Minibinder design against a Flavobacterium immunity protein 30 domain-containing protein

The binder covers a surface of this Flavobacterium immunity protein 30 domain-containing protein formed by the N-terminal helix, strands bearing aromatic and aliphatic side chains, and loops carrying acidic residues.

Target sequence: MWSDRYYYLNIYSDKELSTSFNTLEIRNFLESLKELKKKSDFVFNNQTDFPFTIIILLNARNIDSWSDKDVNESKTNLLSIVCAKSNDEDFKILKETFIKIAKFLNWKLIEEDSENEIKN

Starting binder, 64 residues: NKKDETAAKIYFAFKAVKPGEKVYIKIKGKNETISFERKEGESAIDAFDRFIELHPEVIEGVDQ

Predicted starting complex, target first:
Amino acid sequence: MWSDRYYYLNIYSDKELSTSFNTLEIRNFLESLKELKKKSDFVFNNQTDFPFTIIILLNARNIDSWSDKDVNESKTNLLSIVCAKSNDEDFKILKETFIKIAKFLNWKLIEEDSENEIKN
Amino acid sequence: NKKDETAAKIYFAFKAVKPGEKVYIKIKGKNETISFERKEGESAIDAFDRFIELHPEVIEGVDQ
Repeated sequence: MWSDRYYYLNIYSDKELSTSFNTLEIRNFLESLKELKKKSDFVFNNQTDFPFTIIILLNARNIDSWSDKDVNESKTNLLSIVCAKSNDEDFKILKETFIKIAKFLNWKLIEEDSENEIKN
Repeated sequence: NKKDETAAKIYFAFKAVKPGEKVYIKIKGKNETISFERKEGESAIDAFDRFIELHPEVIEGVDQ
């Protein structure tokens, strides 16, 4: 199964997406991380030599259904993440990165299907 | 790698539709668009798996 190659993660304050953060501030923070590079105004991916990931900055109404139209220059309430599962060492690196982002926002890192919070 | 980026694009396409709606995937370099339904009660992850199983060639690249 191709889906078994990836983790599907979200960063948000609560399931109701009741809290947003300034999009430019998130973008600036993500640009400061050595593991990531900006691909577009709302999309980040891994730097060369780091494990595969894509992060999308969203102002969504619903965690379970959103599109590329759910971006907003001022407000972001959801980061949607797809990342490699390839081996435990790669995920350890990515997990540390995602936890830094969640801490910066004071939000939670959640696995999509299980809804389990990921912590160190 | 290119296959990982393509896989993520397909998954995001299924996130963008509700169950019962269709995604439209254009295979890179082809003059064809594939119409594919995300079924009622089906997650975006499960629809993504089912789509790739039926259309394994799409992992080489898509335009949507």

All structures are computed, and every verdict on binding comes from a predicted interface score, not a measurement. Each mutant is built from and compared with the parent, the best design so far.

1. Lys18Glu + Lys39Val scores level with the parent, which is retained. Both changes lie in binder loops. Glu18 hydrogen-bonds to target Ser65, which the lysine only grazed, while binder position 39 makes no lasting contact either way.

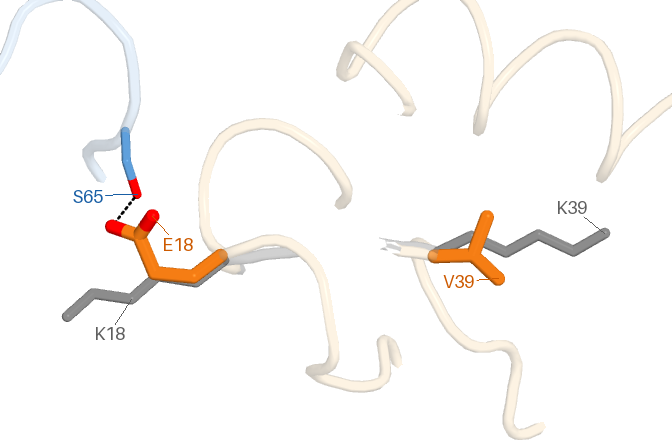
Lys18Glu + Lys39Val near target Ser65, with old side chains gray, new ones orange and target residues blue. In every panel, a dashed line is a polar contact in that particular model; the text follows the consensus of the predictions, so the two can differ.

2. Ile45Asp + Asp49Glu scores far below the parent. In binder helix 2, Asp45 still rests on target Tyr8 but brings a negative charge near target Glu112 and Asp113, probably causing repulsion. Glu49 still meets target Ser3 but loses the aspartate's hydrogen bonds to target Trp2 and Ser3. Either change could contribute.

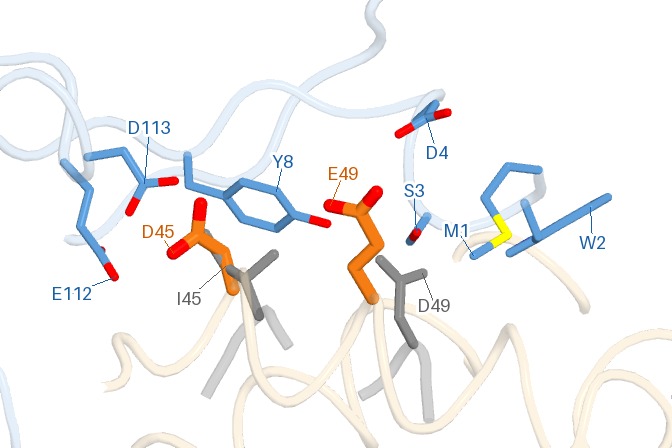
Ile45Asp + Asp49Glu with target Trp2, Ser3, Tyr8, Glu112 and Asp113.

3. Lys3Trp + Tyr11His + Phe12Asn + Ile45Trp is expected to reduce affinity sharply. The mutant cannot be placed reliably on the target. In the parent's helix 1, Phe12 lies against target Ile54, Ile56, Trp66 and Val82, a hydrophobic patch likely to suit asparagine poorly, though the other changes also replace contacting residues.

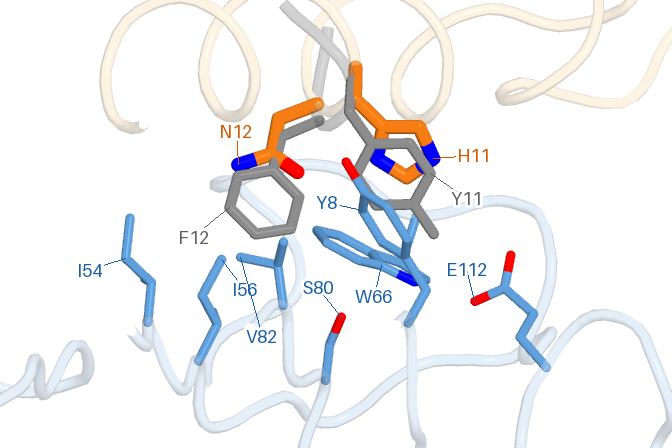
Tyr11His + Phe12Asn with target Tyr8, Ile54, Ile56, Trp66 and Val82.

4. With Tyr11Phe + Ile45Lys, the modelled interface improves, and this mutant becomes the parent. Phe11 gives up the tyrosine's hydrogen bond to target Glu112 but stays against target Tyr8 and Val82. Lys45 keeps the contact with target Tyr8, reaches target Ser3 and forms a salt bridge with target Asp113. Lysine's hydrocarbon stem and charged tip plausibly suit an aromatic ring bordered by acids, although neither change is tested alone.

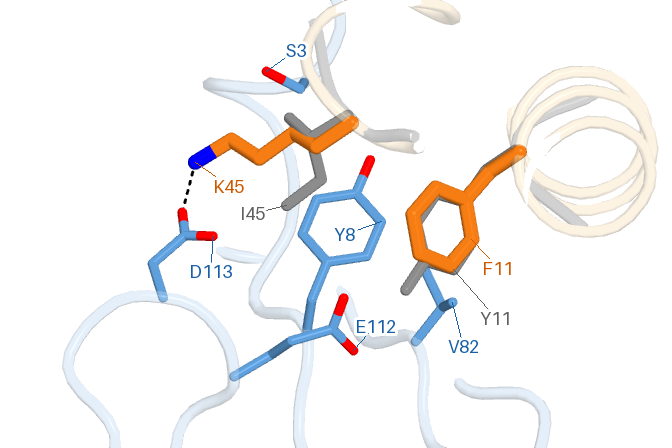
Tyr11Phe + Ile45Lys with target Ser3, Tyr8, Val82, Glu112 and Asp113.

5. Glu5Ser + Val17Trp is computed to be unfavorable. Before and after, binder position 5 in helix 1 only skims the area around target Phe52, and loop position 17 only brushes target Ser65. The contacts do not explain the decline.

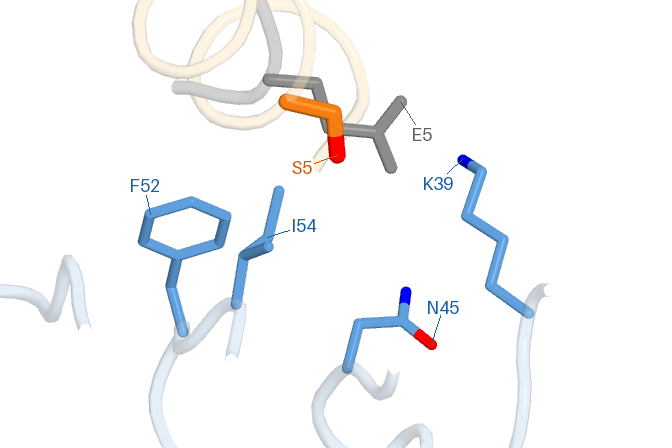
Glu5Ser with target Lys39, Asn45, Phe52 and Ile54.

6. Ala7Tyr + Phe11Glu scores far below the parent. Its binding geometry is uncertain. In helix 1, tyrosine may be too large where alanine met target Tyr6, and glutamate would put a charge where a ring covered target Tyr8 and Val82.

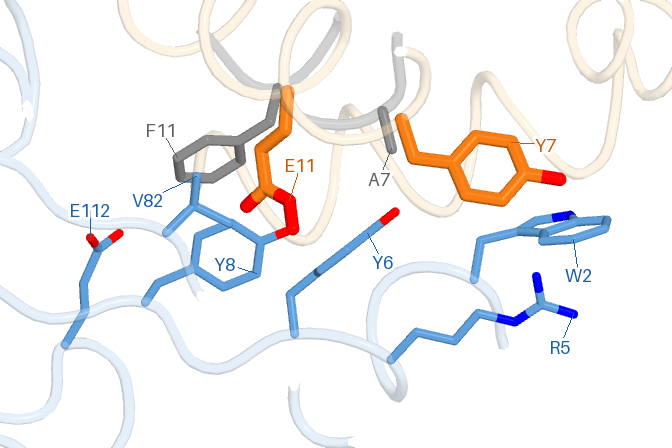
Ala7Tyr + Phe11Glu with target Trp2, Tyr6, Tyr8, Val82 and Glu112.

7. Glu5Lys + Lys15Tyr is computed to be strongly unfavorable. No dependable complex emerges. The parent's Lys15, in helix 1, forms a salt bridge with target Glu112 and hydrogen-bonds to the backbone of target Ile63. Tyrosine lacks the charge, a likely cost, though the charge reversal at binder position 5 may also matter.

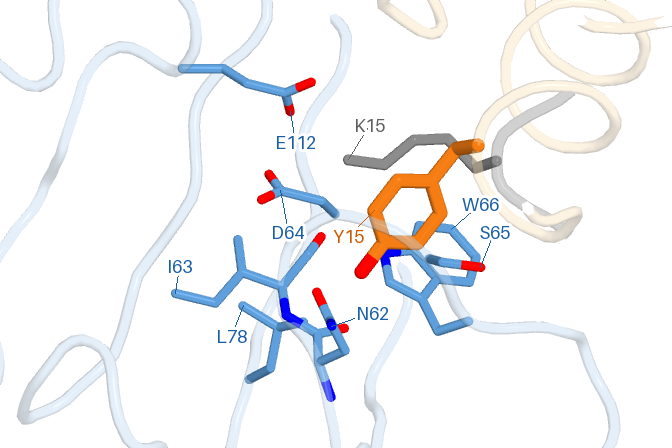
Lys15Tyr, overlaid on the parent's pose, with target Ile63, Asp64, Trp66 and Glu112.

8. Lys15Trp + Asp49Tyr is expected to reduce affinity greatly. The new contacts are uncertain. Bulky aromatics replace both the lysine paired with target Glu112 and the aspartate bonded to target Trp2 and Ser3, perhaps disrupting both polar sites at once.

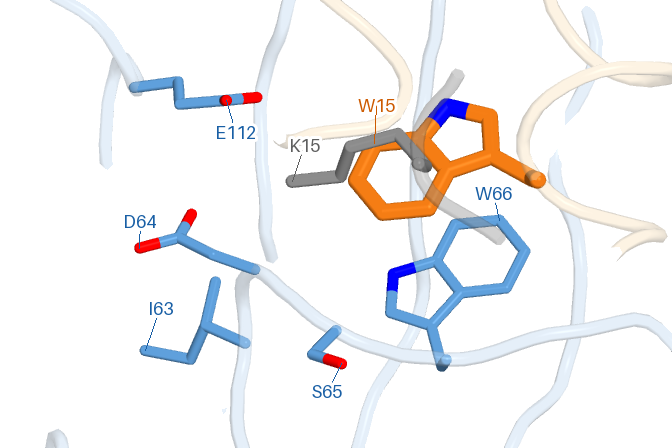
Lys15Trp with target Ile63, Asp64, Ser65, Trp66 and Glu112.

9. Lys3Leu + Ala8Val + Phe11Lys + Asp49Lys scores far below the parent. With no trustworthy placement, the cause is open. Lysine seems a poor substitute for the ring against target Tyr8 and Val82, and its side chain cannot accept hydrogen bonds as binder Asp49 can.

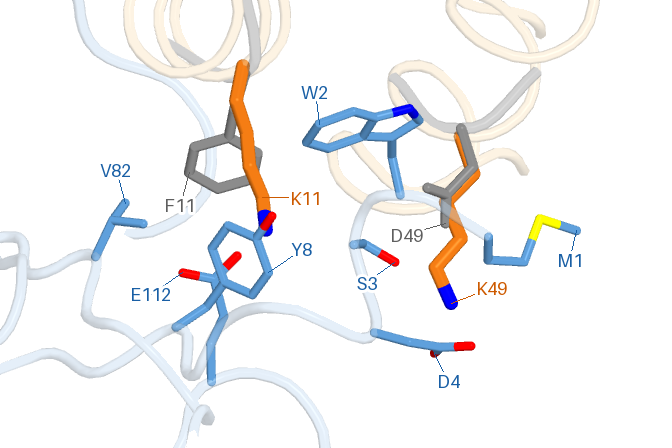
Phe11Lys + Asp49Lys, overlaid on the parent's pose, with target Trp2, Ser3, Tyr8 and Val82.

10. With Phe11Ala + Phe12Glu, the modelled interface deteriorates severely. Ala11 hardly reaches target Tyr8 and leaves target Val82. Glu12 stays against target Ile54 and Ile56 but loses target Trp66 and Val82. Stripping both rings from this hydrophobic surface while adding a charge probably explains the drop.

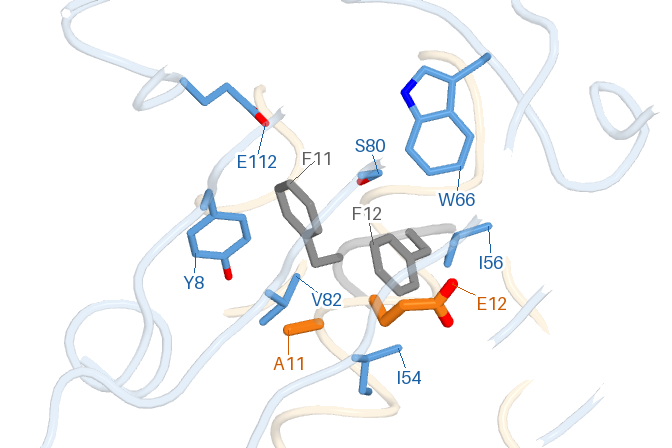
Phe11Ala + Phe12Glu with target Tyr8, Ile54, Ile56, Trp66 and Val82.

11. Asp4Arg + Glu5Leu + Phe11Tyr + Lys15Asn is computed to be highly unfavorable. The model finds no convincing arrangement. The changes remove binder Asp4, which hydrogen-bonded to target Tyr6, and the lysine paired with target Glu112. Tyr11 was accommodated in the starting binder, so it seems unlikely to be the sole cause.

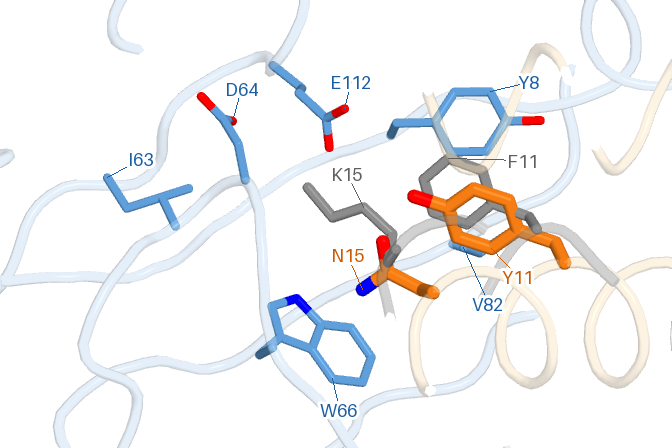
Phe11Tyr + Lys15Asn with target Tyr8, Ile63, Trp66, Val82 and Glu112.

12. Ile52Lys + Ile59Val is expected to reduce affinity substantially. Both isoleucines, in binder helices 2 and 3, lay against target Trp2. Lys52 still does, but the shorter Val59 loses contact, as does binder Lys3. The tryptophan probably prefers a fuller, less polar surround.

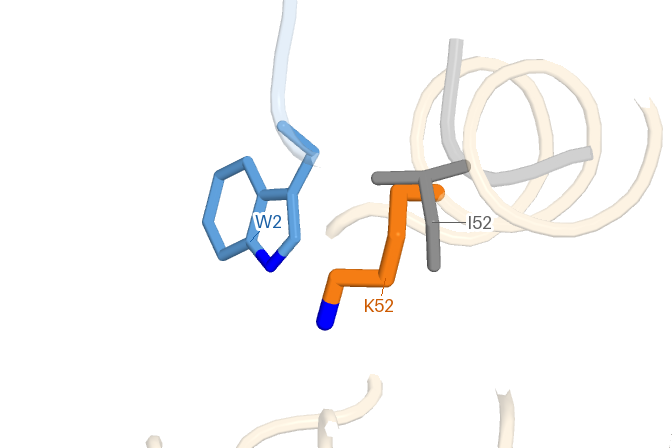
Ile52Lys with target Trp2.

13. Asp49Glu + Ile52Val scores above the parent and replaces it. Val52 keeps a hydrophobic contact with target Trp2, while Glu49 gives up the hydrogen bonds to target Trp2 and Ser3. Elsewhere, binder Arg38 gains a salt bridge to target Asp64 and a hydrogen bond to its backbone, which may compensate. Since Asp49Glu also appears in mutant 2, Ile45Asp now looks the likelier problem there.

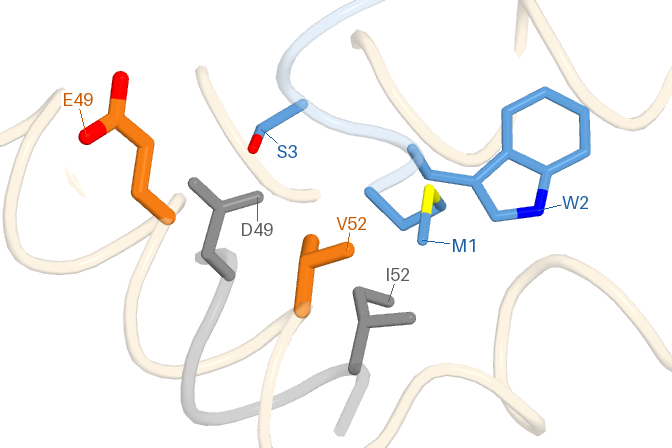
Asp49Glu + Ile52Val with target Met1, Trp2 and Ser3.

14. Lys3Leu + Lys30Pro + Glu42Arg + Phe48Tyr is expected to enhance affinity, and all four changes carry forward. In helix 2, Tyr48 keeps the phenylalanine's contacts with target Ser3 and Tyr8, adds a hydrogen bond to the latter, presumably through its hydroxyl, and reaches target Trp2. Leu3 leaves that tryptophan. In the binder's loops, Arg42 grazes target Asp64 and Pro30 makes no persistent contact. Target Asp113 trades its salt bridge with binder Lys45 for a hydrogen bond with binder Ser43. Tyr48 offers a plausible explanation, but its effect is not isolated.

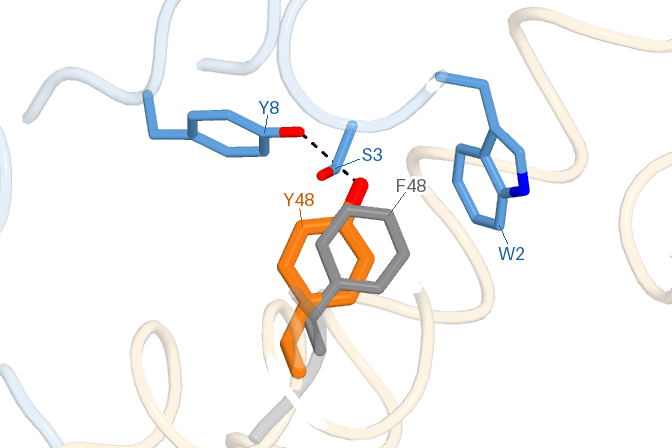
Phe48Tyr with target Trp2, Ser3 and Tyr8.

15. With Glu49Ala + Ile59Gly, the modelled interface deteriorates. Ala49 removes a negative charge near target Asp4 but makes no stable contact. Gly59 all but loses target Trp2, and binder Ser43 no longer bonds to target Asp113. These losses may outweigh any relief of repulsion.

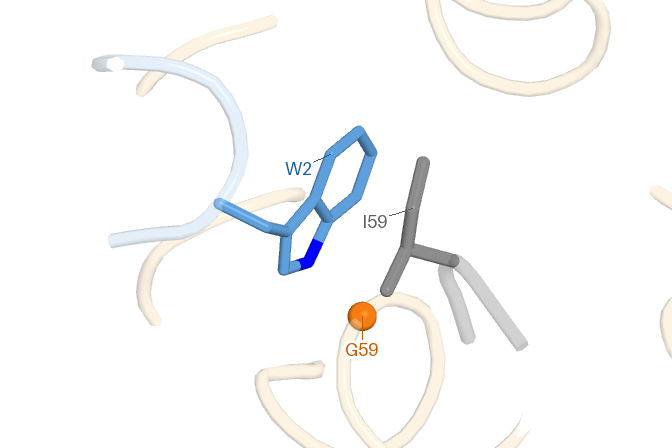
Ile59Gly with target Trp2, the parent overlaid on the mutant's pose.

16. Arg42His + Ile59Met is computed to be about neutral, so the parent stays. Met59 lies against target Trp2 as isoleucine did, suggesting that another sizeable hydrophobic side chain can serve. His42, like the arginine, only brushes target Asp64.

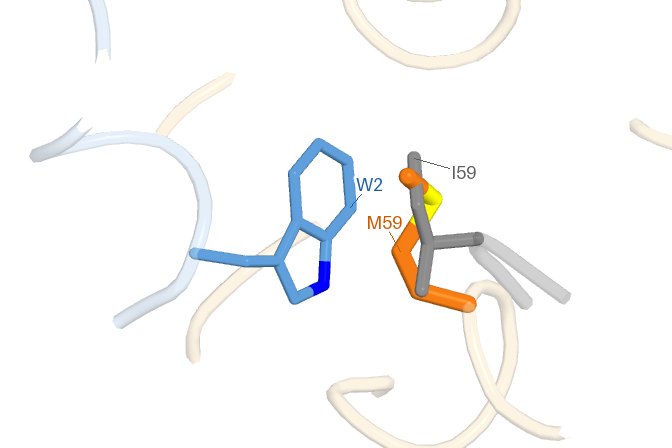
Ile59Met with target Trp2.

17. Phe11Val + Lys45Ile scores far below the parent. Both residues still meet target Tyr8, but Val11 loses target Val82 and Glu112, and Ile45 loses target Asp113. Binder Phe12 also leaves target Ile54. Hydrophobicity alone apparently cannot replace the ring's reach and the lysine's charge together.

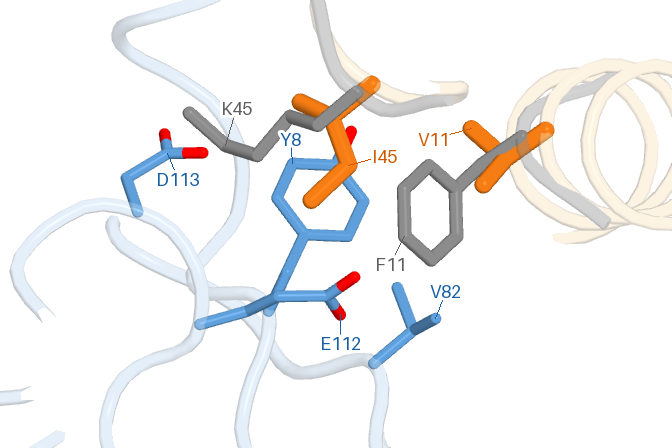
Phe11Val + Lys45Ile with target Tyr8, Val82, Glu112 and Asp113.

The best design is mutant 14, which scores far above the start and has a confidently predicted interface. It carries Lys3Leu + Tyr11Phe + Lys30Pro + Glu42Arg + Ile45Lys + Phe48Tyr + Asp49Glu + Ile52Val.

Final binder: NKLDETAAKIFFAFKAVKPGEKVYIKIKGPNETISFERKEGRSAKDAYERFVELHPEVIEGVDQ

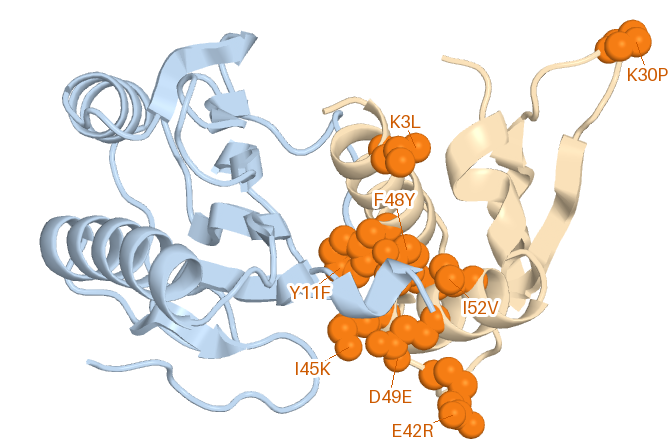
The final complex, with the target pale blue, the binder pale orange and side chains that differ from the start as orange spheres.

The predictions favor phenylalanines at binder positions 11 and 12, covering target Tyr8, Ile54, Ile56, Trp66 and Val82. Around them, they favor positive side chains facing the acidic loops: Lys15 at target Asp64 and Glu112, Arg38 at target Asp64, and Lys45 beside target Glu112 and Asp113. Target Trp2 appears best served by hydrophobic neighbors, with valine at binder position 52, isoleucine or methionine at 59, and a Tyr48 that also bonds to target Tyr8. Binder Asp4 and the small Ala7 remain against target Tyr6.

Because every mutant combines changes, these preferences are inferences. The predictions disfavor designs with small or charged residues at binder positions 11 and 12, a replacement for Lys15, an acid at 45, lysine at 52 or a shortened side chain at 59.